# Tuning an antibody against a DUF7480 protein

The starting design is an antibody Fv modelled against a DUF7480 domain-containing protein from Winslowiella. Its heavy chain lies across the target's strands and surrounds a neighbouring loop, while the light chain meets nearby loop residues. All structures and binding effects here come from prediction, not laboratory measurement.

Target: MMKSSILLLLVFILAGCESADPRPKIFPANVFTLNDHVCVLVPAAEGEFLLSVEINGTGSEERLRKVFIHNKPIYLSSQRCVPLFGYQFESGRAYGVSVQAVTQENQQNNTAGRIYTVSFSLWKDQSNKLQVAIQ

Starting design: VH: QVQLQQSGAEVKKPGSSVKVSCKASGGSDGLYVISWVRQAPGQGLEWMGGILPVTKTPNYAQKFQGRVTITADESTSTAYMELSSLRSEDTAVYYCAQRDLGTEYFEYWGKGTLVTVSS VL: SYVLTQPPSASGTPGQRVAISCSGSNSNIDLDDVHWYQQLPGAAPKLLIYSNNKRPSGVPDRFSGSNSGTSASLAISRLQSEDEADYYCAALDDKGDETVFGGGTKVTVL

Backbone model:
């Protein structure tokens, strides 16, 4: 009785530890300018949908962090810009963008999805056209 | 602006493949997705898929998955659509169309390529 | 499996108003932005209305569009003989992945 109870507790503890997957794998994103807009593209796998978007700029107080839970999924596409929810980019700054993506299988199996990241700088050229360079 | 020039009409036998080209010219100053839309005689428009040439990433309509291959040659500004295992119901005009990466509407269209599949 | 449904035909006499509906097959999901294409007999499709209600340069203001979320509409006011064509709505599917065309509406000017 007592030995069987201890074995059940150990199996319970080990099963809990065995299921942990602490970090999603990180992939590069692409960034482009479309006229005066910033477009971030991720090499999304089929069925990936948006879990979060984070944008941070050097010297800017304005940050974006949006997390998407339990609503209509926003599916990602390798042929469509990631939605940036009206974030206003400024020329002369550097930015980091982080996109966290998951599949239905990830959520069902409690496994990590993917993070797509890109760091870049923006400036206006002599024709006042927005330009981007990946860091 | 942009002009989309498609390859000429083709006559094919059932079971063969066809490869249609679409060359873009005249003011490619942004990122574009080249898409393929077909129209059987007397029928409506049917999206087949598209490609973003700068990353060479295709997207296929579920209906054509496994039969269609869409490729691009960025150096020549040309996209290709190949449809395999042809059947008579694949007889159609095949259009290429272009949208900006940031939009969802096809602003420019090719004139179409008639592909006839007959014995 | 997601489809956009249009009436197969519509007609009017010159000067009348004709409206064409476009509705999605998933009633739980609002339509995405709807675009309209005109196809004249023997021609390639041409962009007529984009992003629900915007006209490209060169499209007359008698063409207008709307999107209520459950249905979109193209209206042709002051109908003219050159408007005799097929009209297609298009939108992203209910997953925001594939482009879907409606079945098309043949407009006849009587």

Numbering is sequential along each chain, rather than by an antibody scheme. Binder residues are marked VH or VL.

## Variant 1

Q: VH V54 touches target F32, VH R99 hydrogen-bonds to target Q79's backbone, and VL I29 meets target K72. How does VH V54→K + VH R99→K + VL I29→G affect binding?

A: Very negatively, most likely. No reliable binding pose emerges. All three contacts are at risk, so blame cannot be assigned.

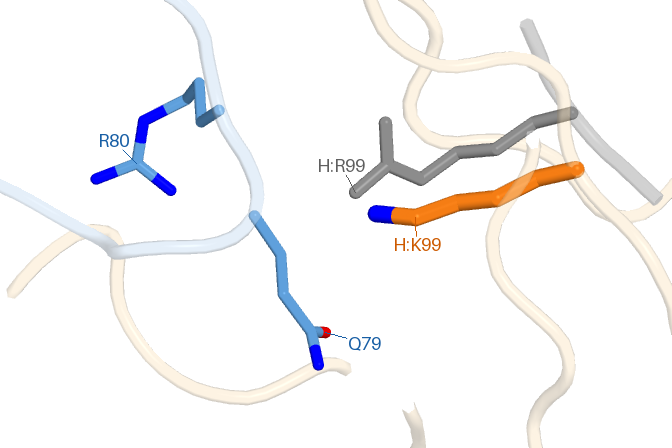
VH R99→K beside target Q79 and R80, with the old side chain gray, the new one orange and the target blue. In every panel, a dashed line is a polar contact in that particular model; the text goes by what most predictions agree on, which may be fewer bonds.

## Variant 2

Q: VH D29 has no stable contact, VH N59 touches target Q79, and VL L92 lies against target R80. How would you categorise VH D29→M + VH N59→Y + VL L92→D?

A: Strongly affinity-reducing, by prediction. The model cannot place the antibody confidently. Crowding at Q79 or lost packing at R80 could be responsible.

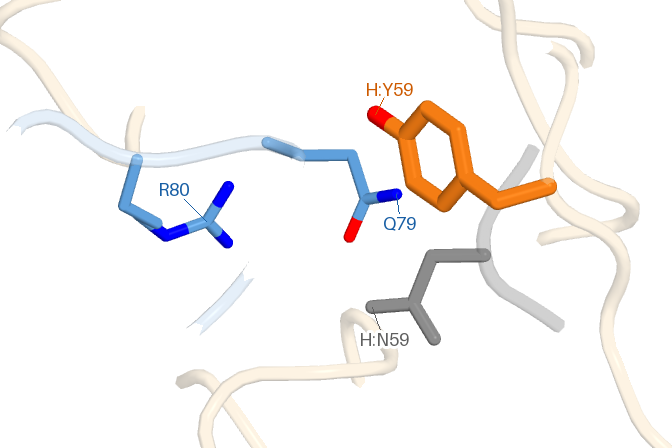
VH N59→Y near target Q79 and R80.

## Variant 3

Q: VH L31, in CDR-H1, rests on target strand residues F32 and L34. What is the effect of VH L31→F?

A: Sharply negative, the model predicts, with no dependable pose. Phenylalanine is also hydrophobic, but its rigid ring may be too bulky here.

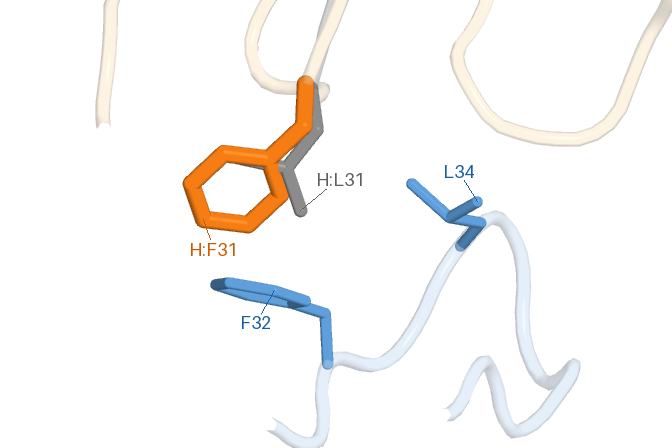
VH L31→F beside target F32 and L34.

## Variant 4

Q: VH E104, in CDR-H3, forms a salt bridge with target R80. What does VH E104→D do to the bound state?

A: Its predicted stability is about unaltered, so the current lead stays. The shorter acid only grazes R80, and VH L101 loses target L41. VH R99 now leans on R80, perhaps compensating.

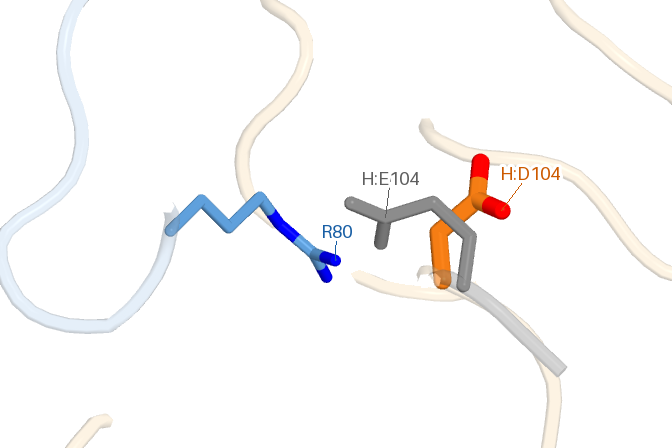
VH E104→D beside target R80.

## Variant 5

Q: VH P58 brushes target Q79, VH N59 sits against it, and VH L101 covers target L34, C39 and L41. Does VH P58→S + VH N59→L + VH L101→P make association less stable?

A: Yes, much less in the prediction, which finds no convincing pose. Proline may distort CDR-H3 and sacrifice hydrophobic contact, though it is not tested alone.

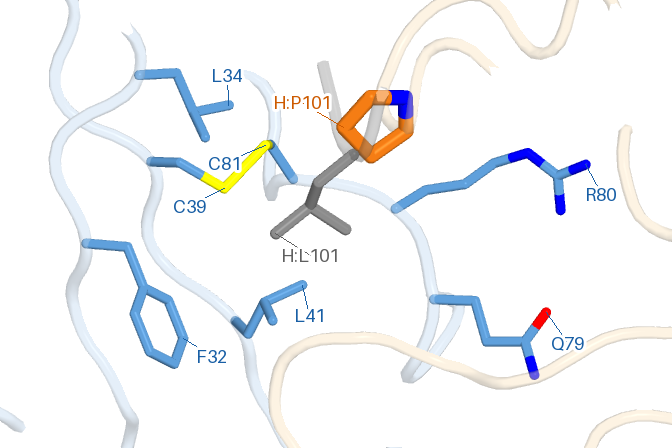
VH L101→P overlaid near target L34, C39, L41 and C81.

## Variant 6

Q: VH L52 touches target Q79, while VH D29 and VL D94 make no lasting contact. How does VH D29→F + VH L52→V + VL D94→S affect binding?

A: Positively, most likely, and this becomes the current lead. VH V52 keeps Q79, VL S94 skims target Y75, and VH F29 stays out of contact. Hydrogen bonds appear between the backbones of VH L101 and target C81, and between VL G96's backbone and target R80.

VH R99 no longer sits close to R80's like charge, though VL D97 approaches target E46's. VH L101 loses target L34, and VH E104 its salt bridge. The new hydrogen bonds may outweigh these costs, but no single mutation can be credited.

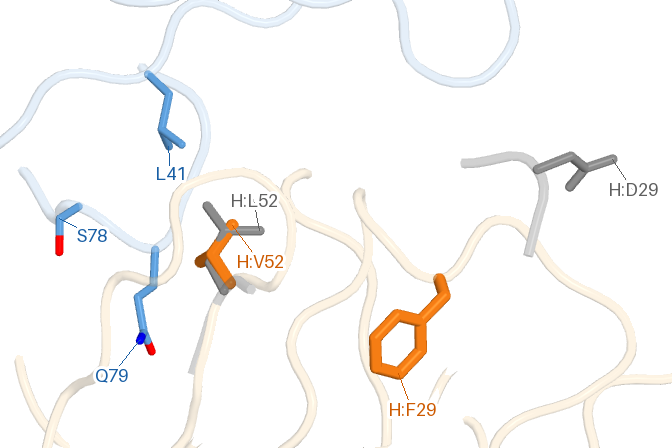
VH L52→V + VH D29→F, with target L41, S78 and Q79.

## Variant 7

Q: VH G102 lightly touches target L34 and C81, VH Y105 has no steady contact, and VL G96's backbone bonds to target R80. How would you categorise VH G102→F + VH Y105→F + VL G96→L?

A: Affinity-enhancing, by prediction, so all three carry forward. VH F102 nestles against target L34, H37, C39 and C81, while VH F105 and VL L96 hold no contacts. VH Y32 gains target L34, and VL L31 and VL S94 settle against target K72 and Y75, respectively. VH V33 loses target Q79.

A ring filling the largely hydrophobic space beside the old glycine is a plausible, though not isolated, cause.

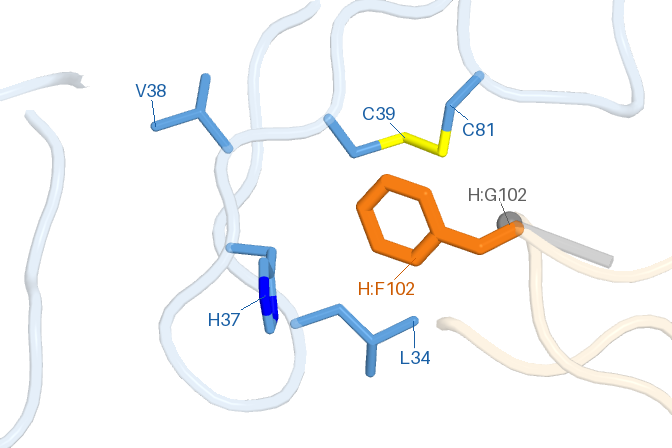
VH G102→F among target L34, H37, C39 and C81.

## Variant 8

Q: VH D100 touches target L34, and VL S94 target Y75. VH L101 contacts target C39, L41 and Q79 and bonds to C81's backbone. What is the effect of VH D100→K + VH L101→G + VL S94→A?

A: Strongly negative, as modelled, with no trustworthy pose. Removing the leucine side chain is a suspect, but so is the charge reversal beside it.

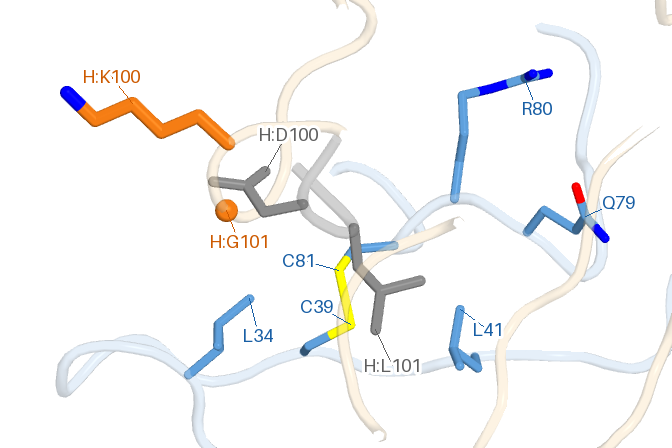
VH L101→G + VH D100→K overlaid near target L34, C39 and L41.

## Variant 9

Q: VH L101 sits against target C39, L41 and Q79. What does VH L101→R alone do to the bound state?

A: It is predicted to be greatly destabilised, and the pose becomes uncertain. A long, charged side chain probably suits this hydrophobic patch poorly.

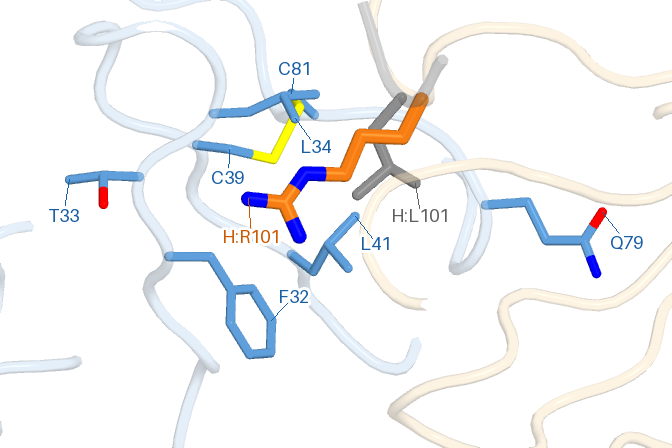
VH L101→R overlaid near target C39, L41 and Q79.

## Variant 10

Q: VH G50, in CDR-H2, hydrogen-bonds to target Q79 through its backbone. Does VH G50→F make association less stable?

A: Yes, far less, the model suggests, and it settles on no reliable pose. The ring probably takes space that Q79 needs.

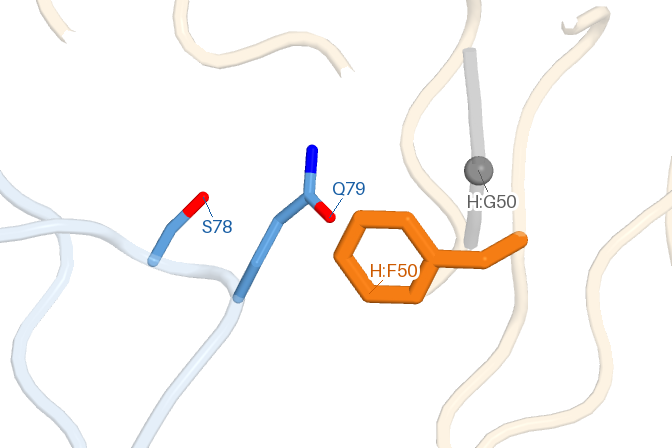
VH G50→F beside target S78 and Q79.

## Variant 11

Q: VH L31 touches target F32 and L34, VH E104 again pairs with target R80, and VL L31 meets target K72. How does VH L31→Y + VH E104→Y + VL L31→I affect binding?

A: Very negatively, most likely. Yet VH Y31 keeps both partners, VH Y104 lies against R80 and hydrogen-bonds to target S77, and VL I31 adds target Y75. VH V33 regains target Q79, and VL D32 takes over the salt bridge to R80, while VH T55 loses F32.

These contacts do not explain the drop, though it echoes the earlier aromatic at VH 31.

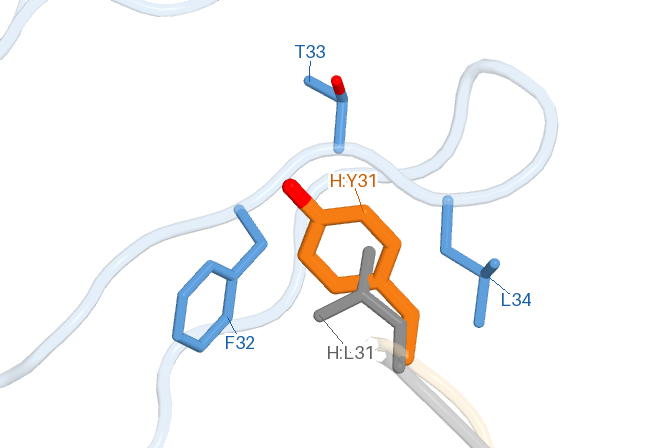
VH L31→Y beside target F32, T33 and L34.

## Variant 12

Q: VL N28, in CDR-L1, has no steady hold on the target. How would you categorise VL N28→D?

A: Affinity-enhancing in the prediction, making this the current lead. The aspartate makes no steady contact either. VH V33 regains target Q79 and VL L31 loses target K72, so the benefit may be indirect; its cause is unclear.

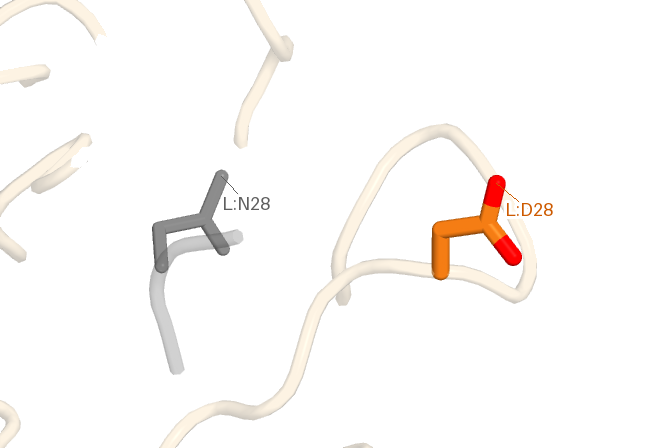
VL N28→D in overlay, with no target residue near enough to draw.

## Variant 13

Q: VH I51 grazes target Q79, VH T55 touches target F32, and VH R99 bonds to Q79's backbone. What is the effect of VH I51→T + VH T55→K + VH R99→T?

A: Heavily negative, by prediction, leaving no credible pose. As in variant 1, a lysine arrives beside F32 and VH R99 is replaced, so either could matter.

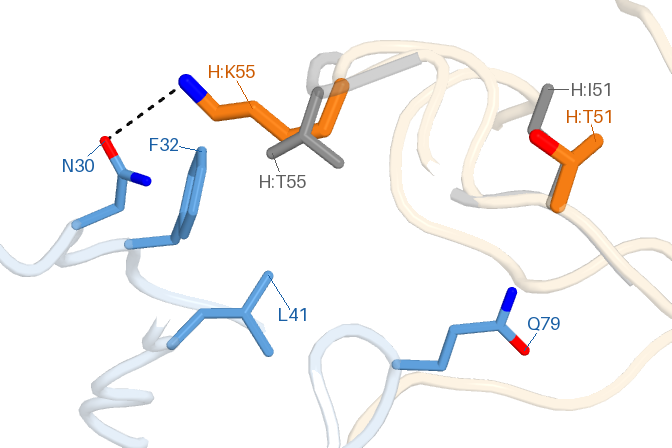
VH T55→K + VH I51→T near target F32 and Q79.

## Variant 14

Q: VH L31 still spans target F32 and L34. What does VH L31→V do to the bound state?

A: Predicted stability is essentially unaltered, and the leucine stays. Valine keeps F32 but loses L34, suggesting this position accepts shrinking more readily than an aromatic ring.

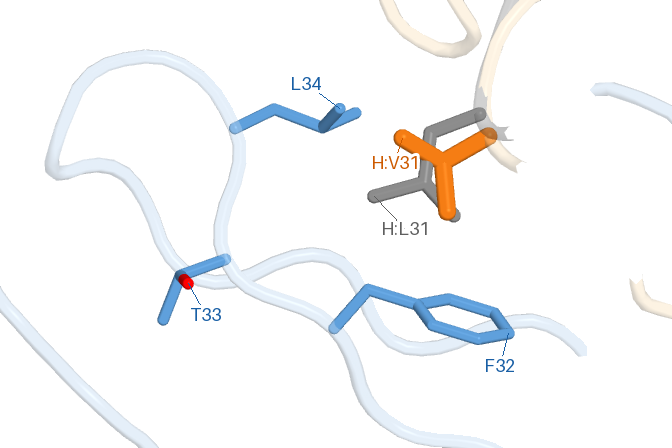
VH L31→V beside target F32, T33 and L34.

## What this target wants

The best design is variant 12, with a confidently modelled interface and far better predicted binding than the start. It carries VH D29→F + VH L52→V + VH G102→F + VH Y105→F + VL N28→D + VL D94→S + VL G96→L.

Final design: VH: QVQLQQSGAEVKKPGSSVKVSCKASGGSFGLYVISWVRQAPGQGLEWMGGIVPVTKTPNYAQKFQGRVTITADESTSTAYMELSSLRSEDTAVYYCAQRDLFTEFFEYWGKGTLVTVSS VL: SYVLTQPPSASGTPGQRVAISCSGSNSDIDLDDVHWYQQLPGAAPKLLIYSNNKRPSGVPDRFSGSNSGTSASLAISRLQSEDEADYYCAALDSKLDETVFGGGTKVTVL

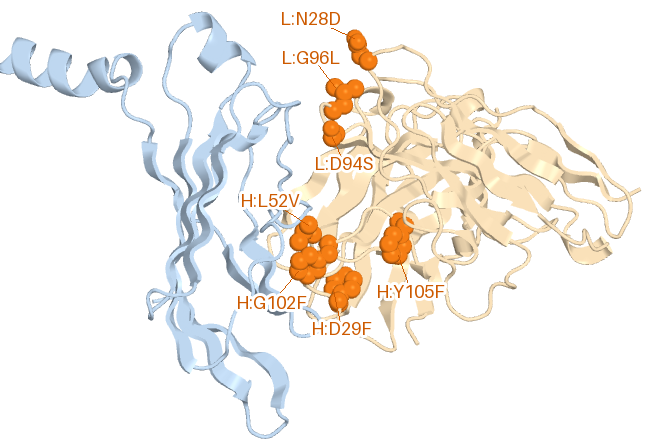
The final complex, with the target pale blue, the binder pale orange and mutated side chains as orange spheres.

The predictions favor hydrophobic cover for the target's strands: leucine or valine at VH 31 against F32, leucine at VH 101 against C39 and L41, and, with less direct evidence, phenylalanine at VH 102 against L34, H37, C39 and C81.

In the target's loop, they favor room and hydrogen bonds for Q79, supplied by glycine at VH 50, the backbone of VH T57 and arginine at VH 99. Target R80 pairs with acids at VH 104 and VL 97, although shortening the former costs little.

They disfavor bulk at VH 50, aromatics at VH 31 and arginine at VH 101. Lysine beside target F32 and replacements for VH N59 or VH R99 also look risky, but appear only in combinations.